The target was RelE, the toxin of a bacterial toxin-antitoxin module, and the binder was a nanobody.

Target sequence: MKVIVRAKAKDDIDDLFAWIAKDNSTVAIKMVVNVHAHINRLETDGLAHMGHAGTVAGTLELVVYPYIIVYKVYERREIVIISVVHGARNR

Starting nanobody: QVQLQESGGGLVQAGGSLRLSCAASGRINLLPLMGWFRQAPGKEREFVAAVLGSKGITYYADSVKGRFTISRDNAKNTVFLQMNSLKPEDTAVYYCAGIYWEDEDDDYRTYLYWGKGTQVTVSS

The site combined a strand, target Lys2 to Val5, with the adjoining Arg6 and helical surfaces carrying Lys10, Asp14, Phe17 and residues from Ser25 to Glu43. The nanobody's CDR3 lay along the strand and reached target His36, while CDR2 and the framework covered the nonpolar patch around target Phe17, Ile29 and Val33. Numbering is sequential along each chain, not by an antibody scheme.

All structures and binding effects here were computed, not measured. Each step made substitutions in the reference, the best nanobody so far, and because they came in threes, none could take sole credit or blame.

The first step, Pro32Lys + Arg109Ile + Tyr111His, was predicted to strengthen binding. In CDR1, Pro32 had made no lasting contact, whereas Lys32 formed a salt bridge with target Asp14. In CDR3, Ile109 largely gave up the arginine's contacts with target Lys2 and Ile4, and His111 just reached target Asn40. Pairing opposite charges and removing a positive charge beside Lys2 may both have helped. This variant became the reference.

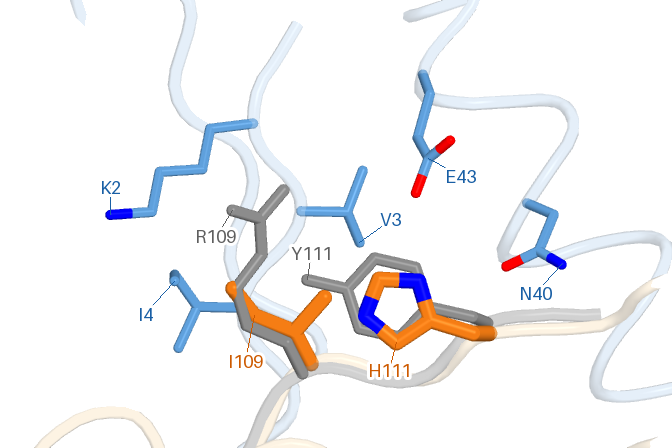
Arg109Ile and Tyr111His near target Lys2, Ile4, Asn40 and Glu43, with old side chains gray, new ones orange and target residues blue. These views use one predicted model apiece and draw its polar contacts as dashes; a bond that most other predictions lack is treated as absent in the text.

Leu52Ile + Tyr59Arg + Leu112Ile greatly weakened predicted binding. In the reference, CDR2 residues Leu52 and Tyr59 covered target Phe17 and Ile29, and CDR3 Leu112 rested against target Ala37. The variant could not be placed reliably, so its contacts were unknown, though a charged arginine seemed a poor partner for that nonpolar patch.

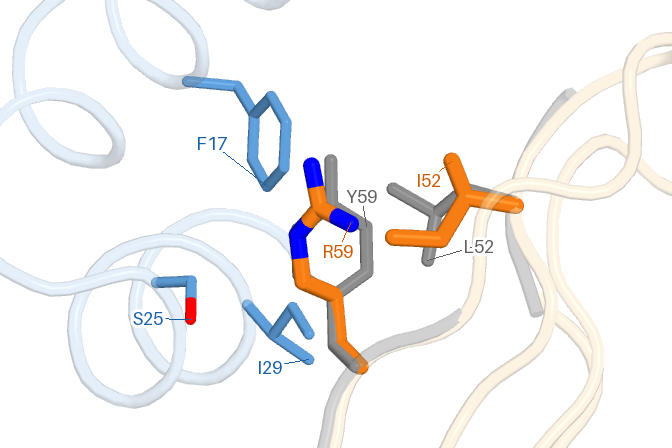
Tyr59Arg and Leu52Ile by target Phe17, Ser25 and Ile29, with the variant laid onto the reference pose.

The binder bearing Asp107Gln + Ile109Val + Leu112Phe fell far below the reference in the model and had no trustworthy binding position. Asp107 had nestled against target Ile4 and Arg6 and hydrogen-bonded to the backbone of Ala7. A longer, neutral glutamine may have fitted there poorly, as may a bulky ring in place of Leu112.

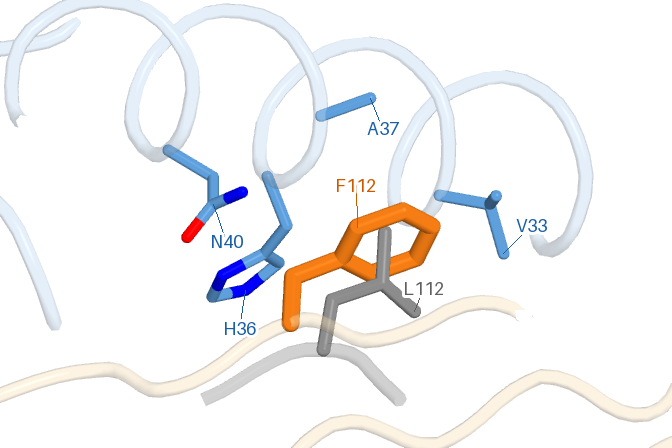
Leu112Phe near target Val33, His36, Ala37 and Asn40.

With Lys32Asn + Tyr108Glu + Ile109Phe, predicted affinity dropped sharply, and no dependable complex emerged. The substitutions removed the charge paired with target Asp14 and the ring lying against target Ala7 and Lys10. That ring may have helped hold the backbone of Tyr108 in its hydrogen bond with the backbone of target Val5.

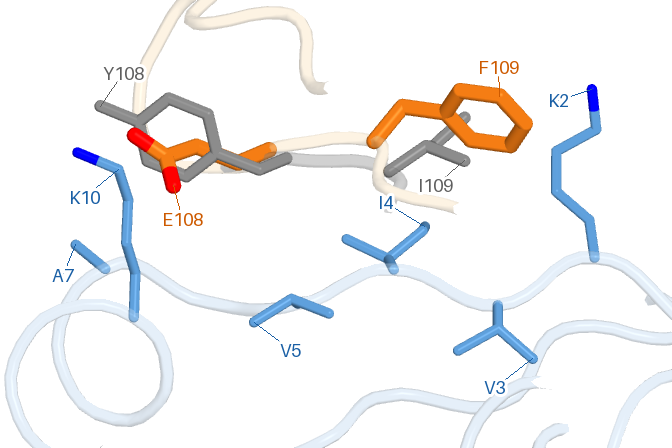
Tyr108Glu and Ile109Phe beside target Lys2 to Val5, Ala7 and Lys10.

Leu52Tyr + Trp101Leu + Thr110Ala improved modelled binding. Tyr52 kept the leucine's contacts with target Phe17 and Ile29, reached Val32 and hydrogen-bonded to Asp14, suiting a spot where nonpolar surface bordered an acid. In CDR3, Leu101 retained target Lys10 but let go of Val5 and His36, and Ala110 lost the threonine's hydrogen bond to His36. The gains at 52 plausibly outweighed these losses. All three substitutions were carried into the new reference.

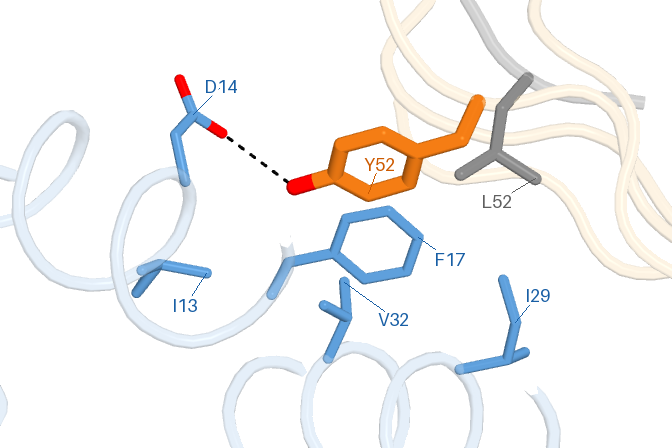
Leu52Tyr among target Ile13, Asp14, Phe17, Ile29 and Val32.

The model's guess was that Tyr59Lys + Leu101Arg + Asp107Met weakened binding greatly, and it left the binder's position uncertain. Positive charges replaced residues that had touched target Phe17 and Lys10, while methionine could not reproduce the aspartate's hydrogen bond to target Ala7. Any of these might have been costly.

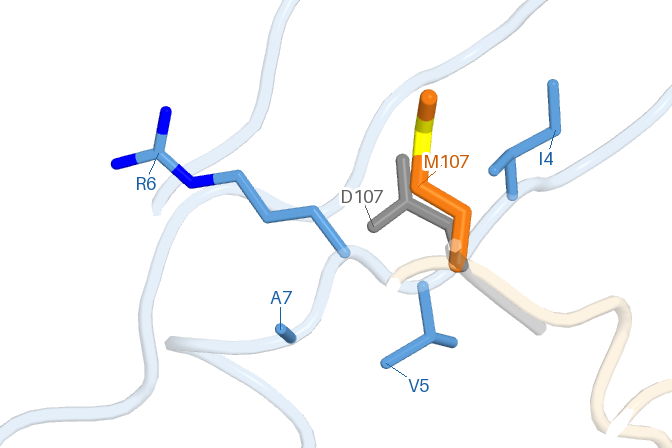
Asp107Met beside target Ile4, Val5, Arg6 and Ala7.

Leu101Glu + Glu104Tyr + Asp107Trp also weakened computed binding greatly. Glu101 gained a salt bridge with target Lys10, but Tyr104 lost the one with target Lys2. Trp107 kept only target Ile4, giving up Arg6 and the bond to Ala7. The new charge pair apparently could not make up for a looser grip on the strand.

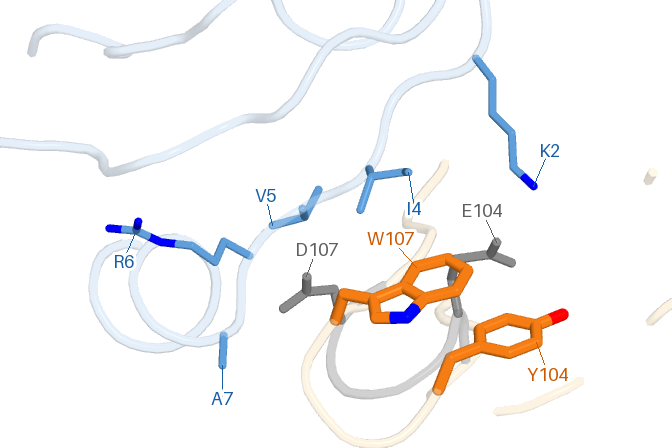
Asp107Trp and Glu104Tyr along target Lys2 and Ile4 to Ala7.

The binder bearing Asp107Asn + His111Phe + Leu112Gly was predicted to underperform the reference by a wide margin. Asn107 still touched target Ile4 and Arg6 but lacked the hydrogen bond to Ala7, suggesting that aspartate's shape alone was insufficient. Gly112 lost contact with target Ala37, while Phe111, like the histidine, only skimmed target Asn40.

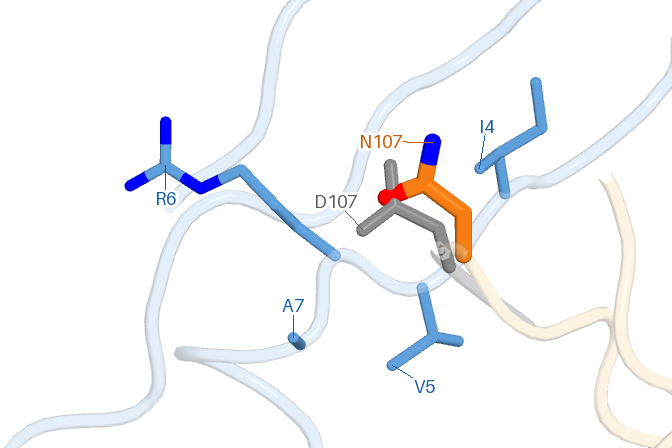
Asp107Asn beside target Ile4, Val5, Arg6 and Ala7.

Predicted affinity was about maintained with Leu30Ser + Asp106Gly + Ala110Val. CDR1 position 30 stayed clear of the target, and 106 only grazed target Ala7 either way. Val110 sat more snugly against target Val5 and His36 than alanine had, without evident net benefit. The reference was kept.

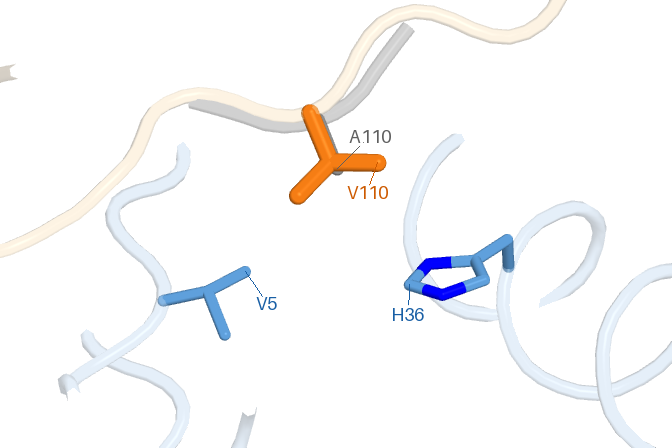
Ala110Val next to target Val5 and His36.

Lys32Tyr + Ile109Arg + Ala110Thr impaired modelled binding. Tyr32 traded the salt bridge with target Asp14 for a hydrogen bond, and Arg109 put a positive charge back against target Lys2. Thr110 recovered its bond to target His36, but the poorer charge matching may have counted for more.

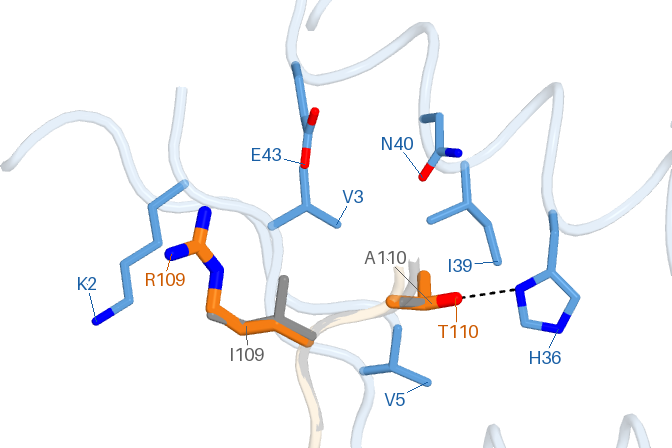
Ala110Thr and Ile109Arg near target Lys2, Val5, His36 and Asn40.

Tyr108Val + Ile109Val + Leu112Tyr was expected to weaken binding severely, and the variant found no convincing placement. Valine was probably too short to cover target Ala7 and Lys10 as the ring had, and tyrosine may have crowded the leucine's place by target Ala37.

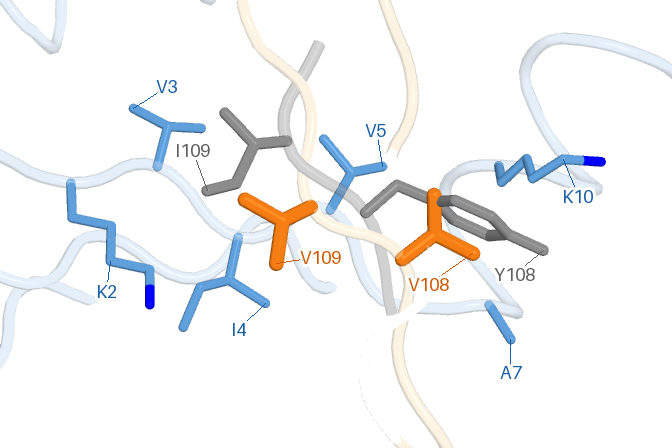
Tyr108Val and Ile109Val beside target Lys2 to Val5, Ala7 and Lys10.

Asn29Gly + Ile57Asp + Asp103Pro, one substitution in each CDR, strengthened predicted binding. None of these positions held a steady target contact before or after, so direct contacts did not explain the gain. Elsewhere, the backbones of Ala110 and Leu112 gained hydrogen bonds to target Asn40, and His111 gained one to target Glu43. Glycine and proline alter backbone preferences, so the loops may have settled differently. This variant became the reference.

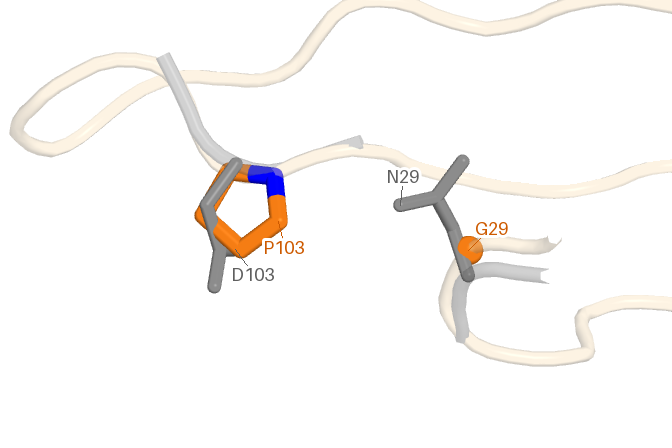
Asn29Gly and Asp103Pro, with no target residue close enough to be drawn.

The binder bearing Lys32Tyr + Tyr59Thr + Leu101Met underperformed this reference in the model. Tyr32 again replaced the salt bridge to target Asp14 with a hydrogen bond, and Tyr52 lost its own bond to that acid. Thr59 bonded to target Thr26 but left Phe17, while Met101 preserved the contact with target Lys10. A weaker hold around Asp14 and Phe17 was a likely cause.

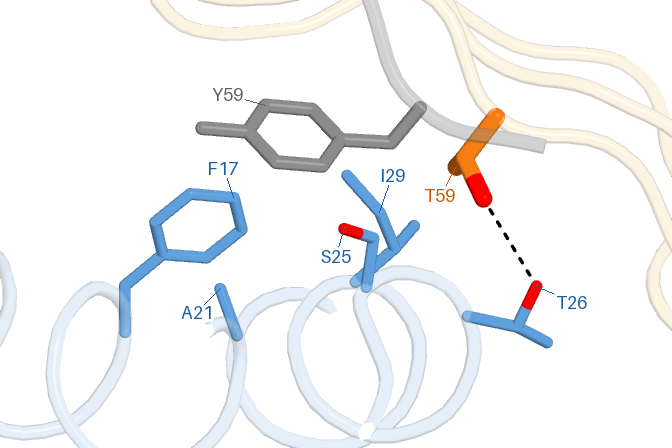
Tyr59Thr near target Phe17, Ala21, Ser25, Thr26 and Ile29.

The Tyr100Phe + Asp106Gly + Tyr108Phe variant's computed affinity was essentially unchanged, and the reference stood. Positions 100 and 106 had little or no contact with the target. Phe108 kept the backbone bond to target Val5 and the contacts with Ala7 and Lys10, suggesting that the tyrosine's hydroxyl was dispensable.

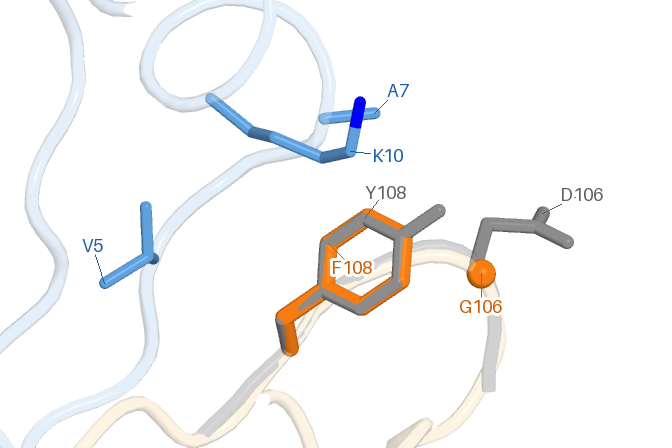
Tyr108Phe and Asp106Gly beside target Val5, Ala7 and Lys10.

Ala50Phe + Tyr59Ile + His111Lys badly impaired predicted binding. Phe50 in CDR2 and Ile59 both pressed against target Ile29, and Lys111 made a salt bridge with target Glu43. However, position 59 lost target Phe17, and Tyr52 lost Asp14 and Val32. The bulk at 50 may have disturbed its neighbours, so that new contacts displaced more useful ones.

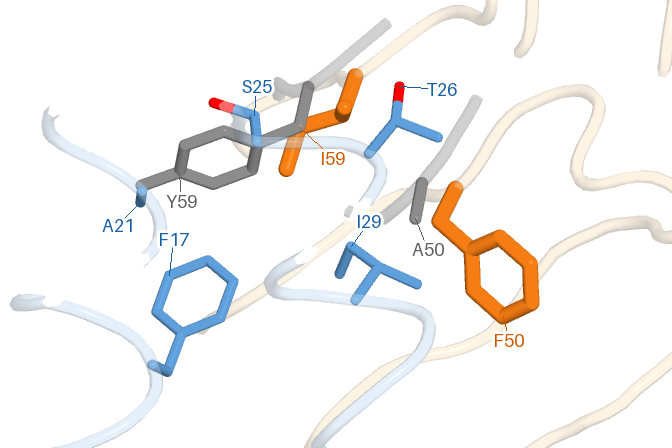
Tyr59Ile and Ala50Phe near target Phe17, Ser25, Thr26 and Ile29.

For Asp107Ile + Tyr108Trp + Leu112Trp, the model anticipated much weaker binding and offered no reliable complex. Isoleucine lacked the carboxylate that had bonded to target Ala7. The tryptophans may have been too large for the sites by target Lys10 and by Val33 and Ala37.

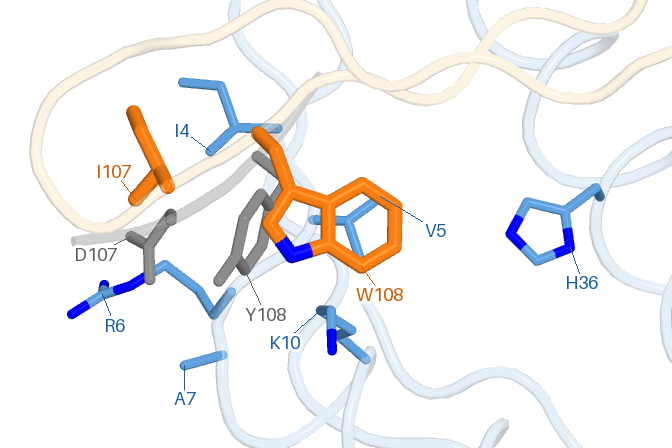
Tyr108Trp and Asp107Ile near target Ile4 to Ala7, Lys10 and His36.

Leu33Ser + Tyr52Val + Ala110Gly greatly weakened modelled binding, and the nanobody sat differently on the target. CDR1 position 33 left target Ile29, Val52 moved from Asp14 and Phe17 toward Val33 and His36, and the backbone at 110 bonded to Lys30 instead of Asn40. Shrinking these side chains probably removed support for the original orientation.

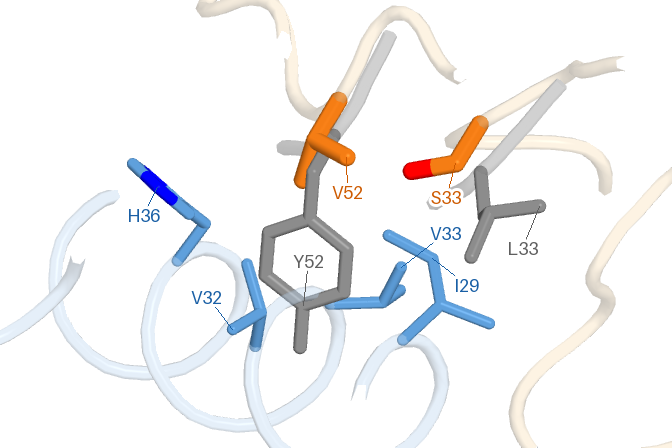
Tyr52Val and Leu33Ser near target Ile29, Val32, Val33 and His36, with the old binder laid onto the new pose.

The binder bearing Leu33Phe + Tyr52Gly + Leu112Trp was predicted to fall far short of the reference. Phe33 still met target Ile29, but Gly52 lost all of the tyrosine's contacts. Trp112 lay against target His36, Ala37 and Asn40 without the backbone hydrogen bond, and the binder's Ile99 lost target Val32 and Val33. The nonpolar centre of the interface seemed to have loosened.

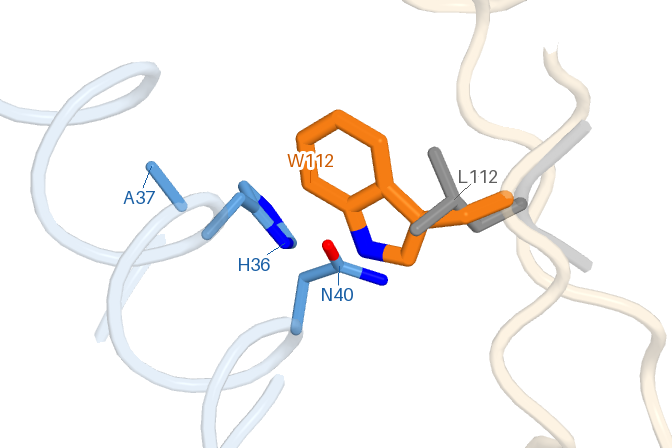
Leu112Trp by target His36, Ala37 and Asn40, with the old binder laid onto the new pose.

With Tyr52Gly + Tyr108Gln + Leu112Tyr, expected affinity decreased steeply, and the binder could not be positioned with any certainty. Losing the rings that had covered target Phe17 and Lys10, while enlarging the residue beside target Ala37, plausibly disturbed several anchors at once.

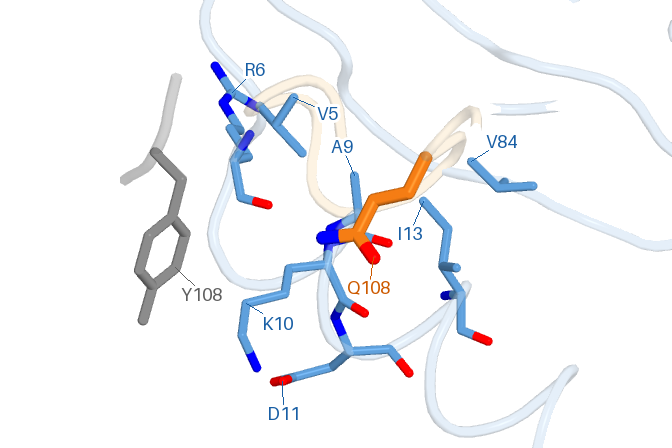
Tyr108Gln near target Val5, Arg6, Lys10 and Ile13, with the variant laid onto the reference pose.

The best design overall was the reference established by Asn29Gly + Ile57Asp + Asp103Pro, which also carried Pro32Lys + Arg109Ile + Tyr111His and Leu52Tyr + Trp101Leu + Thr110Ala. It was predicted to bind far better than the start, with a confidently modelled interface.

Final nanobody: QVQLQESGGGLVQAGGSLRLSCAASGRIGLLKLMGWFRQAPGKEREFVAAVYGSKGDTYYADSVKGRFTISRDNAKNTVFLQMNSLKPEDTAVYYCAGIYLEPEDDDYIAHLYWGKGTQVTVSS

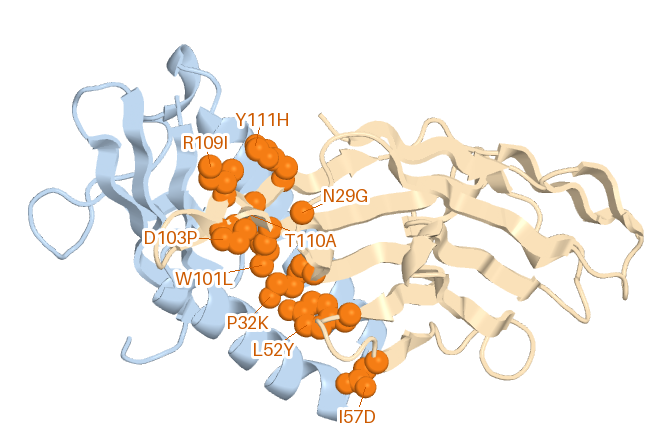
The whole final complex, with the target pale blue, the binder pale orange and side chains that differ from the start as orange spheres.

The predictions favored a binder that held the target's strand and helices together, though each preference was inferred from grouped substitutions. Along the strand, they favored Asp107 bonding to the target's Ala7 backbone, tyrosine or phenylalanine at 108 over Ala7 and Lys10, and Glu104 opposite Lys2. At target Asp14 and Phe17, they favored a positive Lys32 and the rings of Tyr52 and Tyr59. Around target Ile29, Val33 and Ala37, they favored nonpolar cover from Leu33, Phe37, Phe47, Ile99, Leu112 and Trp114, with the CDR3 backbone bonding to target Asn40 and His111 to Glu43.

Binder positions 30, 100 and 106 appeared tolerant, and alanine or valine served at 110. The changes to avoid were replacing Asp107, Tyr59 or Leu112, shrinking Tyr52, removing the charge at 32, and straying from a tyrosine-sized ring at 108, since every variant that included one of them was predicted to bind worse.